Interviewer: What chemical problem does this site pose for an antibody?

Designer: The target, an Immunity 22 family protein from Gammaproteobacteria, offers a patch crowded with aspartates and glutamates, mostly on loops and a short helical stretch, with a few aromatic rings among them. Burying a carboxylate strips away its water, so a binder must supply polar partners while also fitting the rings. Every structure and every verdict on binding here comes from computation, with nothing measured.

Interviewer: The target sequence is: MSDNKVHLWIGSNFLSEEDYMSYFELDYSTEGDIDDPNYKVRGFCRDLGIKWYDEDFIGIIPREENEVSLDILLEEAAIDEDEIKTVKAKCKSLGIKKANAMVWYADAELNIKPDSAISYNGLKYIGLFEGD

The starting antibody Fv, with heavy and light chains each numbered sequentially, is: VH: DVQLQESGPSLVKPSQTLSLTCSVTGDSITSGRWSWIRKFPGNRLEYMGYVSKSGGAFYNPSLKSRISITRDTSKNQYYLDLNSVTTEDTATYYCANSFLDYWGQGTLVTVSA VL: DIVLTQSPATLSVTPGNSVSLSCRASQSVRSRLHWYQQKSHESPRLLIKFATTLESGIPSRFSGSGSGTDFTLSINSVETEDFGMYFCQQSSDPLFTFGGGTKLEIK

Here is the predicted structure of the unmutated complex.
């Protein structure tokens, strides 16, 4: 894989672990047949405008119990260390000073155009960055 | 280091259920998806399906309602059940991880009267 | 289903020469095409992932190219240990499919 870029979401979510993780669940009730009329597009897929994502290419970083500084949160980020300044600047421009939740997804494995204006389960889309 | 090992009977009679176990070490079966693949005589490979990290299952439509893939997270094992087998189900069965970069050694299951 | 058609079915080669194996998909799989080697009585061994990326531990004489529907596995300076079956596999659809294979045999 020559492209190592990832999409990054940061924000706060204090739902139970079950409710937080359910946002990312795919609908397996049709056993993977996304063209079945009973297939439901929900959660992360719905907010991205897609029917399916590859669960092997998402990083859902364990949430902090409370909001923490971006410095603490970004220690766990799967992004190139040289991108940290840019990420922090973008977070500040979006009104994010502290957060407890972070998610990344490999760009090469999904054709998406996330919208920084909408909420993804309490997180905001920060941008596309080099992975570490 | 991830290791997978298939176990189960090597001979199954027609109309019975073929049941196999995959034992996984070096990784948790809740960390990704876990697959079953089979290889027929004549070198044809068929992806049978998977159990996802959330416990949902995906099945190859050609196996329709005959197949069930389940897991037991406390034993770190996942299972294949294939109902109503015929001699055409004779194959070497493999378990494998998400990216199919780690495979079990394979187990030959012969369906014969 | 996404059908993968491999050609040729059998390829005879003198060690030291180079070969190319073809895999053609019935629809675009972008770069989600992978190559495996399988020798008798062994499990498949991943060689190339995502069309072009060499798997760790695989000799550099193996390489992959292509995108979309047409893919090639190349072996530069074939060695006697390289004979066996070669399969392509796509992961563009949740239903993974494999090509019918190319048998590489030493001439």
């Amino acid at each position: 894989m020559s492209d190592n870029k990832v999409h990054l979401w940061i924000g706060s979510n204090f739902l139970s672990e079950e409710d937080y993780m359910s946002y990312f669940e795919l609908d397996y009730s049709t056993e993977g047949d996304i063209d079945d009329p009973n297939y439901k597009v929900r959660g992360f897929c719905r907010d991205l405008g897609i029917k399916w994502y590859d669960e092997d290419f998402i990083g859902i970083i364990p949430r902090e119990e409370n909001e923490v500084s971006l410095d603490i949160l970004l220690e766990e980020a799967a992004i190139d260390e040289d991108e940290i300044k840019t990420v922090k600047a973008k977070c500040k421009s979006l009104g994010i000073k502290k957060a407890n939740a972070m998610v990344w997804y490999a760009d090469a494995e999904l054709n998406i155009k996330p919208d920084s204006a909408i909420s993804y389960n309490g997180l905001k889309y920060i941008g596309l960055f080099e992975g570490d | 280091d991830v290791q997978l090992q298939e176990s189960g009977p090597s001979l199954v009679k027609p109309s019975q259920t073929l049941s196999l176990t995959c034992s996984v070490t070096g990784d948790s079966i809740t960390s990704g998806r876990w697959s079953w693949i089979r290889k027929f005589p004549g070198n044809r490979l068929e992806y049978m399906g998977y159990v996802s990290k959330s416990g949902g299952a995906f099945y190859n439509p050609s196996l329709k309602s005959r197949i069930s893939i389940t897991r037991d997270t406390s034993k770190n094992q996942y299972y294949l059940d294939l109902n109503s087998v015929t001699t055409e189900d004779t194959a070497t069965y493999y378990c494998a991880n998400s990216f199919l970069d780690y495979w079990g050694q394979g187990t030959l299951v012969t369906v014969s009267a | 289903d996404i059908v993968l058609t491999q050609s040729p079915a059998t390829l005879s080669v003198t060690p030291g020469n180079s070969v190319s194996l073809s895999c053609r998909a019935s629809q675009s799989v972008r770069s989600r095409l992978h190559w495996y080697q399988q020798k008798s009585h062994e499990s498949p061994r991943l060689l190339i992932k995502f069309a072009t990326t060499l798997e760790s531990g695989i000799p550099s004489r193996f390489s992959g190219s292509g995108s979309g529907t047409d893919f090639t596995l190349s072996i530069n300076s074939v060695e006697t240990e390289d004979f066996g079956m070669y399969f392509c596999q796509q992961s563009s659809d949740p239903l993974f499919t494999f090509g019918g294979g190319t048998k590489l045999e030493i001439k």

The first step combines heavy F58M, heavy Y59K and light R32Y. What do the old residues touch?

Designer: In CDR-H2, heavy Phe58 rests on target Gly32 and heavy Tyr59 on target Glu31. Light Arg32, in CDR-L1, forms salt bridges with target Asp54 and Glu109. The variant is predicted to bind better and becomes the working design.

Met58 keeps the Gly32 contact. Lys59 adds a salt bridge and a backbone-to-backbone hydrogen bond with Glu31. Tyr32 gives up the arginine's salt bridges but lies against target Asp107 and hydrogen-bonds to it, while light Arg30 gains a bond to the Glu109 backbone. The new polar pairings plausibly outweigh the lost ones, though no single replacement can take the credit.

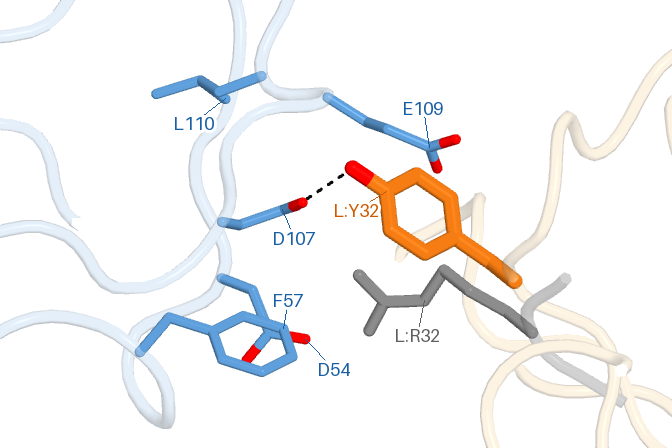
Light R32Y near target Asp54, Asp107 and Glu109, with the old side chain gray, the new one orange and target residues blue. In every panel, a dashed line is a polar contact in that particular model; the description keeps to bonds found in a majority of the models.

Interviewer: What about heavy S98F with light R30K?

Designer: Heavy Ser98, in CDR-H3, sits against target Asp56 and hydrogen-bonds to it, and light Arg30 has that bond to the target Glu109 backbone. Predicted binding is far worse, and no reliable pose emerges. A bulky ring replacing a hydroxyl beside a carboxylate is a likely cause, but the shorter lysine may contribute.

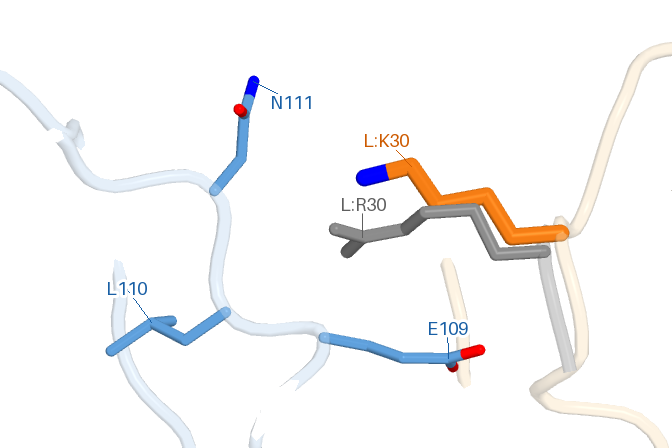
Light R30K, laid onto the earlier design's pose, near target Glu109, Leu110 and Asn111.

Interviewer: And heavy G32K by itself?

Designer: Heavy Gly32, in CDR-H1, only grazes target Asp56. Predicted binding is essentially unchanged, so the glycine stays. The lysine also just grazes Asp56, although heavy Arg33 gains a backbone hydrogen bond there and heavy Lys64 meets target Glu31. A positive charge that finds no close partner apparently adds little.

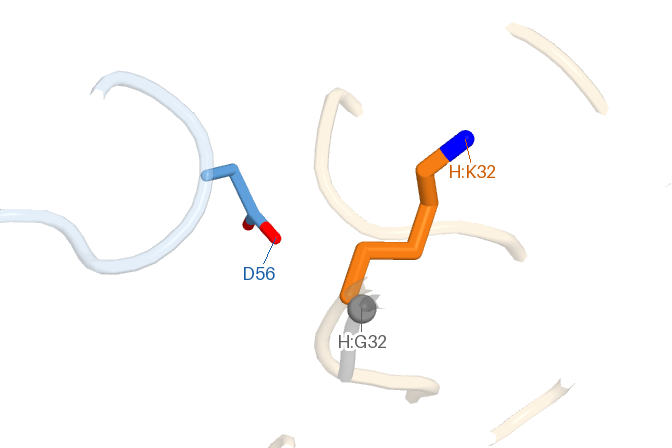
Heavy G32K beside target Asp56.

Interviewer: What happens with heavy S52I and M58R?

Designer: Heavy Ser52 lies against target Tyr28, and heavy Met58 against target Gly32. This pair is predicted to weaken binding greatly, leaving the complex without a trustworthy arrangement. Branched isoleucine may crowd a spot that fits serine, or arginine may be poorly accommodated against the glycine loop. The step cannot separate them.

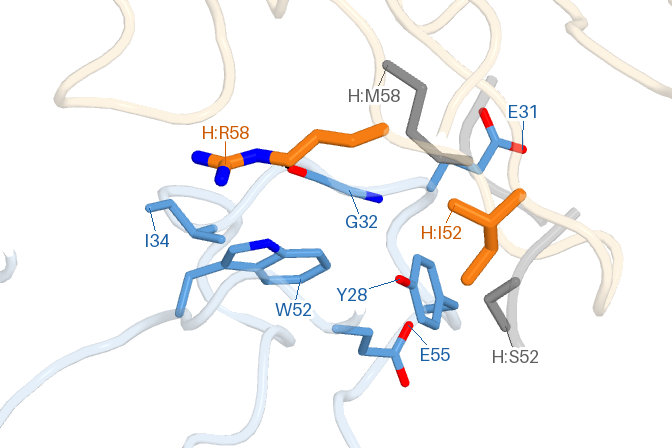
Heavy S52I and M58R among target Tyr28, Glu31, Gly32, Trp52 and Glu55.

Interviewer: Next comes heavy A57L. Where is that alanine?

Designer: It is in CDR-H2, lightly brushing target Tyr28 and Glu31. With leucine the antibody is predicted to bind better, and this becomes the working design.

Leu57 itself makes only glancing contacts, now including target Gly32. Nearby, heavy Ser52 and Ser54 both gain hydrogen bonds to target Glu55, while heavy Tyr50 loses its bond to Tyr28. The benefit may be indirect, with the larger side chain settling the loop so that its serines face the glutamate.

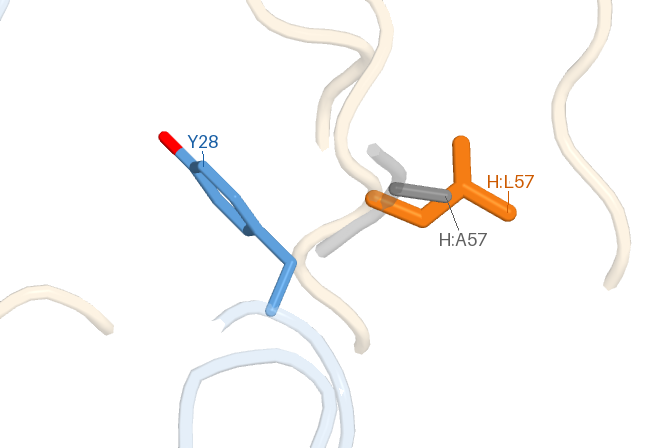
Heavy A57L beside target Tyr28.

Interviewer: How does heavy S54L fare?

Designer: Heavy Ser54 supplies one of those hydrogen bonds to target Glu55. The replacement is predicted to weaken binding and is dropped. Leucine makes no lasting contact with the target, so the hydroxyl's bond seems to be lost with nothing in return.

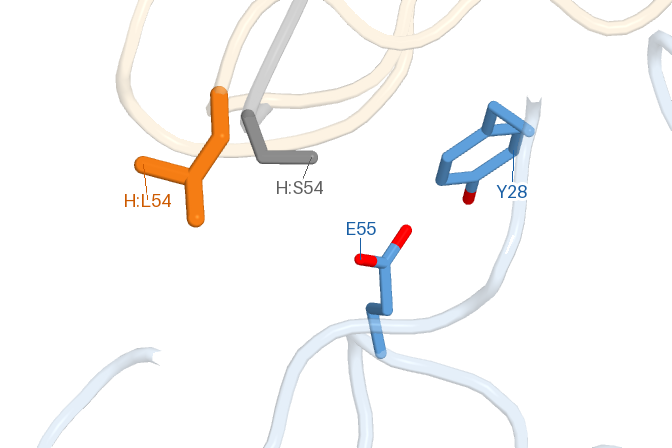
Heavy S54L near target Tyr28 and Glu55.

Interviewer: And heavy S54K, which puts a positive charge there?

Designer: It replaces the same serine bonded to target Glu55, and it too is predicted to bind worse. Lysine forms no salt bridge with the glutamate and merely skims target Met21. Heavy Ser52 also loses Glu55, while heavy Tyr50 regains its bond to target Tyr28. Together with leucine, this suggests that the position needs a short hydrogen-bond donor, and that lysine is too long.

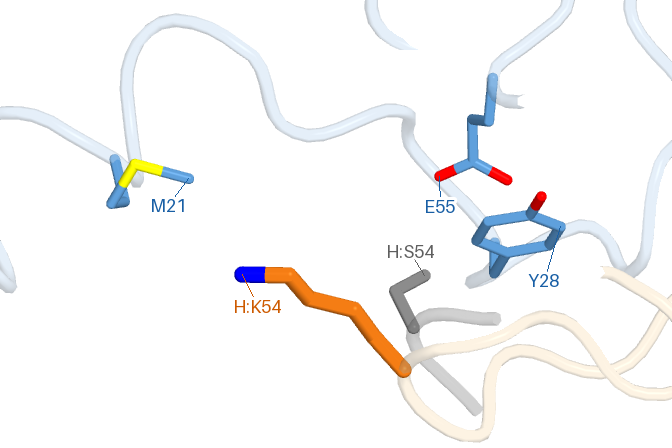
Heavy S54K with target Met21, Tyr28 and Glu55.

Interviewer: The next step pairs heavy K53Y with L57K.

Designer: Heavy Lys53 lies along target Glu55 and hydrogen-bonds to its backbone. Heavy Leu57 brushes target Tyr28, Glu31 and Gly32. The variant is predicted to bind far worse. Tyr53 still touches Glu55 but lacks the backbone bond, and Lys57 remains peripheral. Heavy Ser52 loses both Tyr28 and Glu55, although heavy Tyr50 bonds to Tyr28 again. The loop's hold around Glu55 probably loosens, through either replacement or both.

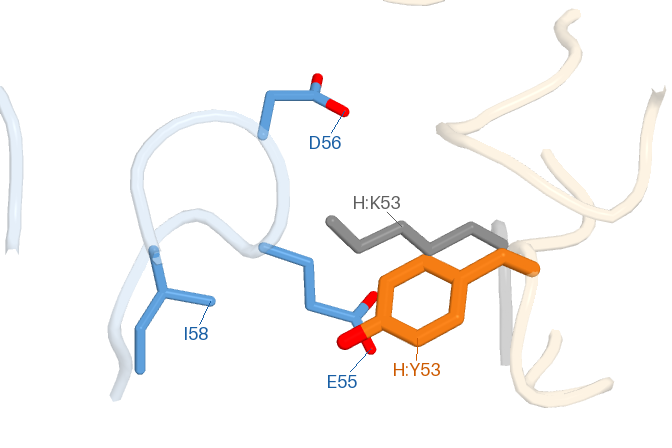
Heavy K53Y near target Glu55, Asp56 and Ile58.

Interviewer: What of heavy S54V, heavy S98N and light P94E?

Designer: Heavy Ser54 bonds to target Glu55, and heavy Ser98 to target Asp56. Light Pro94, in CDR-L3, nestles against target Gly32, Ile34 and Trp52. Together the replacements are predicted to weaken binding severely, and no dependable pose is found. Each is suspect: valine has no hydroxyl, asparagine changes the donor's reach, and glutamate brings negative charge to a nonpolar patch on an acidic protein.

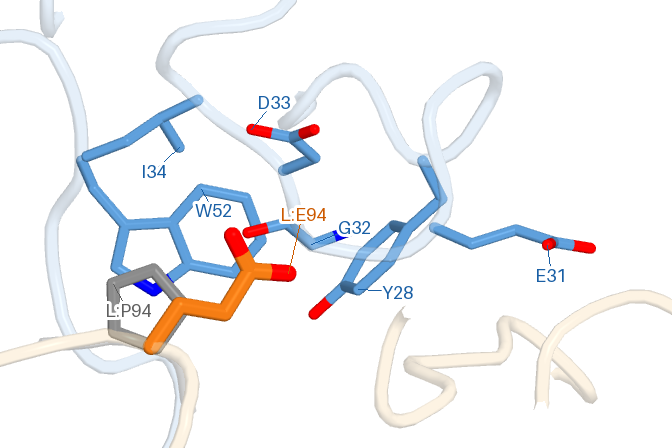
Light P94E, laid onto the earlier design's pose, near target Gly32, Asp33, Ile34 and Trp52.

Interviewer: Then heavy R33W, heavy Y50M and light Y32R?

Designer: Heavy Arg33 forms salt bridges with target Asp54 and Asp56, and also has close contact and a backbone hydrogen bond with Asp56. Heavy Tyr50 lightly touches target Tyr28 and Trp52. Light Tyr32 lies against target Asp107 and Glu109, bonding to Asp107 and to the backbone of Glu109 and Leu110.

The prediction is for far worse binding, with the docking left uncertain. Tryptophan would leave the aspartates without their countercharge, which is a plausible cause, but the other replacements cannot be cleared.

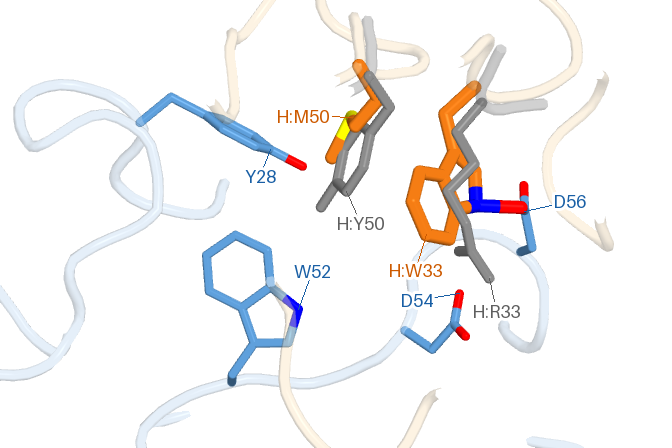
Heavy R33W and Y50M with target Tyr28, Trp52, Asp54 and Asp56.

Interviewer: How about heavy K53R with light D93G?

Designer: Heavy Lys53 has its bond to the target Glu55 backbone, and light Asp93, in CDR-L3, is at the fringe of target Ile34. These replacements are predicted to strengthen binding, and both enter the working design.

Arg53 bonds to the backbone of both Glu55 and target Ile58, while Gly93 has no persistent contact. Arginine's broad guanidinium group can span separate carbonyls, and removing an aspartate may ease repulsion from the acidic target. Either could account for the gain.

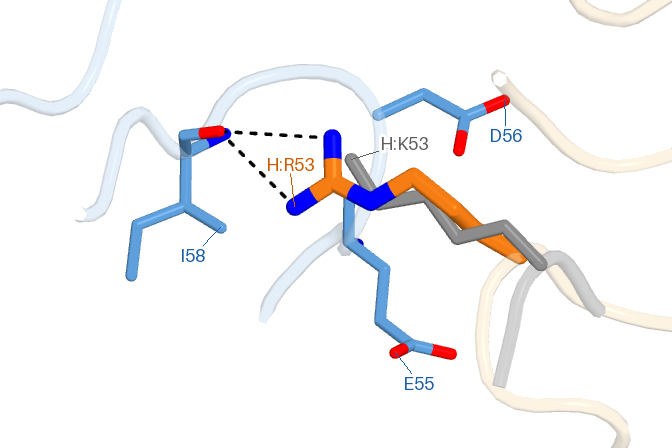
Heavy K53R near target Glu55, Asp56 and Ile58.

Interviewer: Now take heavy S31R, R33K and F99L.

Designer: Heavy Ser31 makes no regular contact, heavy Arg33 holds target Asp54 and Asp56, and heavy Phe99, in CDR-H3, covers target Asp56 and Phe57. This combination is predicted to bind worse.

Arg31 finds no partner, Lys33 preserves the arginine's contacts, and Leu99 keeps only Phe57. Heavy Ser52 loses target Glu55 and heavy Arg53 loses its backbone bonds, while heavy Tyr50 engages target Tyr28. The smaller side chains may shift the fit enough to disturb CDR-H2.

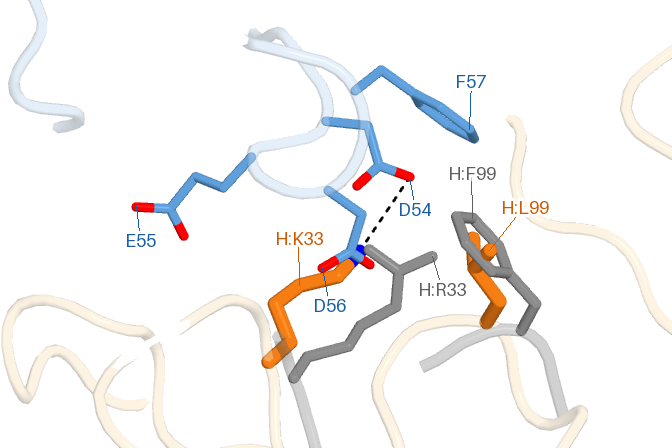
Heavy R33K and F99L with target Asp54, Glu55, Asp56 and Phe57.

Interviewer: What if heavy R33K and F99L come with heavy Y50R instead?

Designer: Heavy Arg33 and Phe99 start with the same contacts, and heavy Tyr50 skims target Tyr28 and Trp52. Here predicted binding is far worse. Lys33 retains only its salt bridges, Leu99 touches target Asp56 but not Phe57, and Arg50 just reaches Trp52. Heavy Ser52 and Ser54 lose target Glu55, and heavy Arg53 loses target Ile58. The steeper fall suggests that arginine suits position 50 poorly, though the absence of S31R also distinguishes this variant.

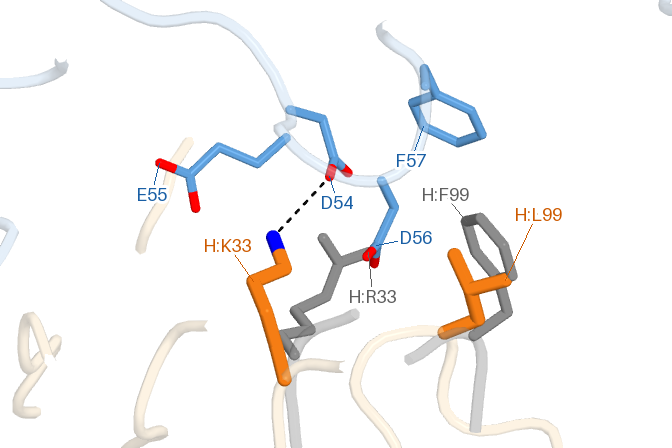
Heavy R33K and F99L beside target Asp54, Glu55, Asp56 and Phe57.

Interviewer: And heavy R33K with light F96Y?

Designer: Heavy Arg33 again starts on the target aspartates, while light Phe96, in CDR-L3, has no stable target contact. The pair is predicted to weaken binding. Lys33 keeps the arginine's contacts and Tyr96 grazes target Asp54. Heavy Tyr50 engages target Tyr28, but heavy Ser52 and Ser54 both lose target Glu55. Every variant with Lys33 loses bonds to Glu55, hinting that arginine's shape matters beyond its charge, although that replacement never appears alone.

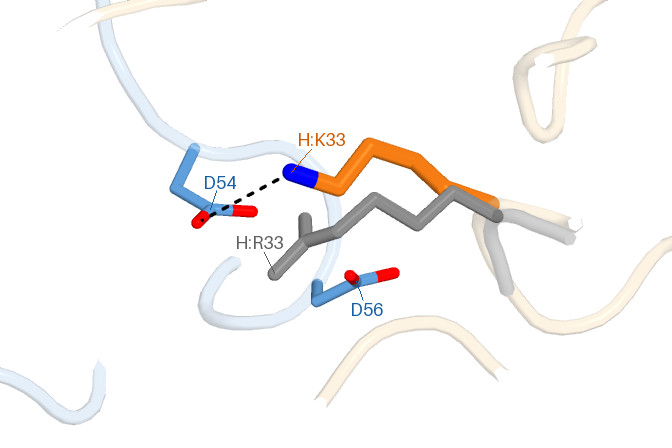
Heavy R33K with target Asp54 and Asp56.

Interviewer: What follows from heavy R53L, heavy L57Y and light Y32F?

Designer: Heavy Arg53 bonds to the backbone of target Glu55 and Ile58, and heavy Leu57 brushes target Tyr28 and Glu31. Light Tyr32 rests on target Asp107, bonding to it and to the Glu109 backbone. The variant is predicted to bind much worse.

Leu53 and Phe32 still touch Glu55 and Asp107 respectively, but without hydrogen bonds, and Tyr57 stays marginal. Heavy Ser52 and Ser98 lose their bonds too. Light Arg30 trades the Glu109 backbone for a salt bridge with Asp107, and heavy Tyr50 engages Tyr28. Those gains apparently cannot offset the missing donors.

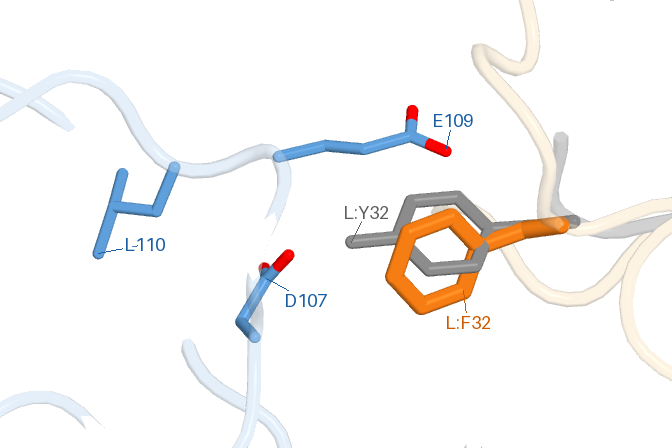
Light Y32F near target Asp107, Glu109 and Leu110.

Interviewer: Which design comes out best overall?

Designer: The one carrying heavy K53R, A57L, F58M and Y59K with light R32Y and D93G. It is predicted to bind far better than the start, with a confidently modelled interface. Its sequence is: VH: DVQLQESGPSLVKPSQTLSLTCSVTGDSITSGRWSWIRKFPGNRLEYMGYVSRSGGLMKNPSLKSRISITRDTSKNQYYLDLNSVTTEDTATYYCANSFLDYWGQGTLVTVSA VL: DIVLTQSPATLSVTPGNSVSLSCRASQSVRSYLHWYQQKSHESPRLLIKFATTLESGIPSRFSGSGSGTDFTLSINSVETEDFGMYFCQQSSGPLFTFGGGTKLEIK

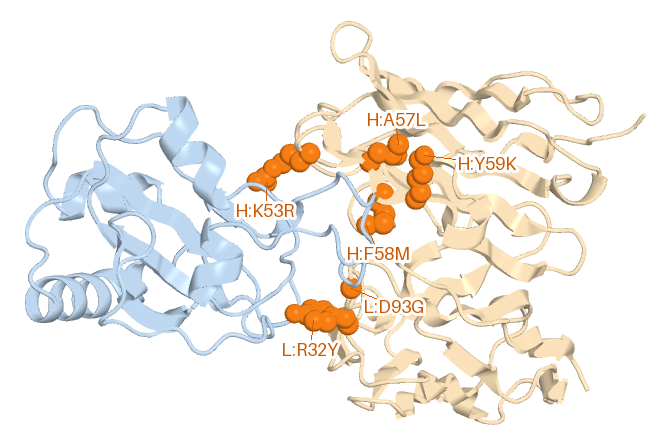
The final complex, with the target pale blue, the binder pale orange and side chains that differ from the start as orange spheres.

Interviewer: So what does this target want from a binder?

Designer: The predictions favor well-placed donors around its acids and backbone. Heavy Arg33 pairs with target Asp54 and Asp56, and heavy Lys59 with target Glu31. Small hydroxyls fit at heavy 52 and 54 for target Glu55, and at heavy 98 for Asp56. Heavy Arg53 reaches the Glu55 and Ile58 backbone, while light Tyr32 and Arg30 serve the target loop around Asp107 and Glu109.

Nonpolar contact completes the fit: heavy Phe99 and light Phe50 on target Phe57, heavy Met58 on target Glu31 and Gly32, and light Pro94 on target Ile34 and Trp52. Heavy Leu57 appears to support CDR-H2 from the edge.

The predictions argue against exchanging those donors for hydrophobic groups, lengthening heavy Ser54, or adding positive charge that has no partner in reach. Many of these preferences rest on combined replacements, and the cleanest evidence is for leucine over alanine at heavy 57 and for keeping serine at heavy 54.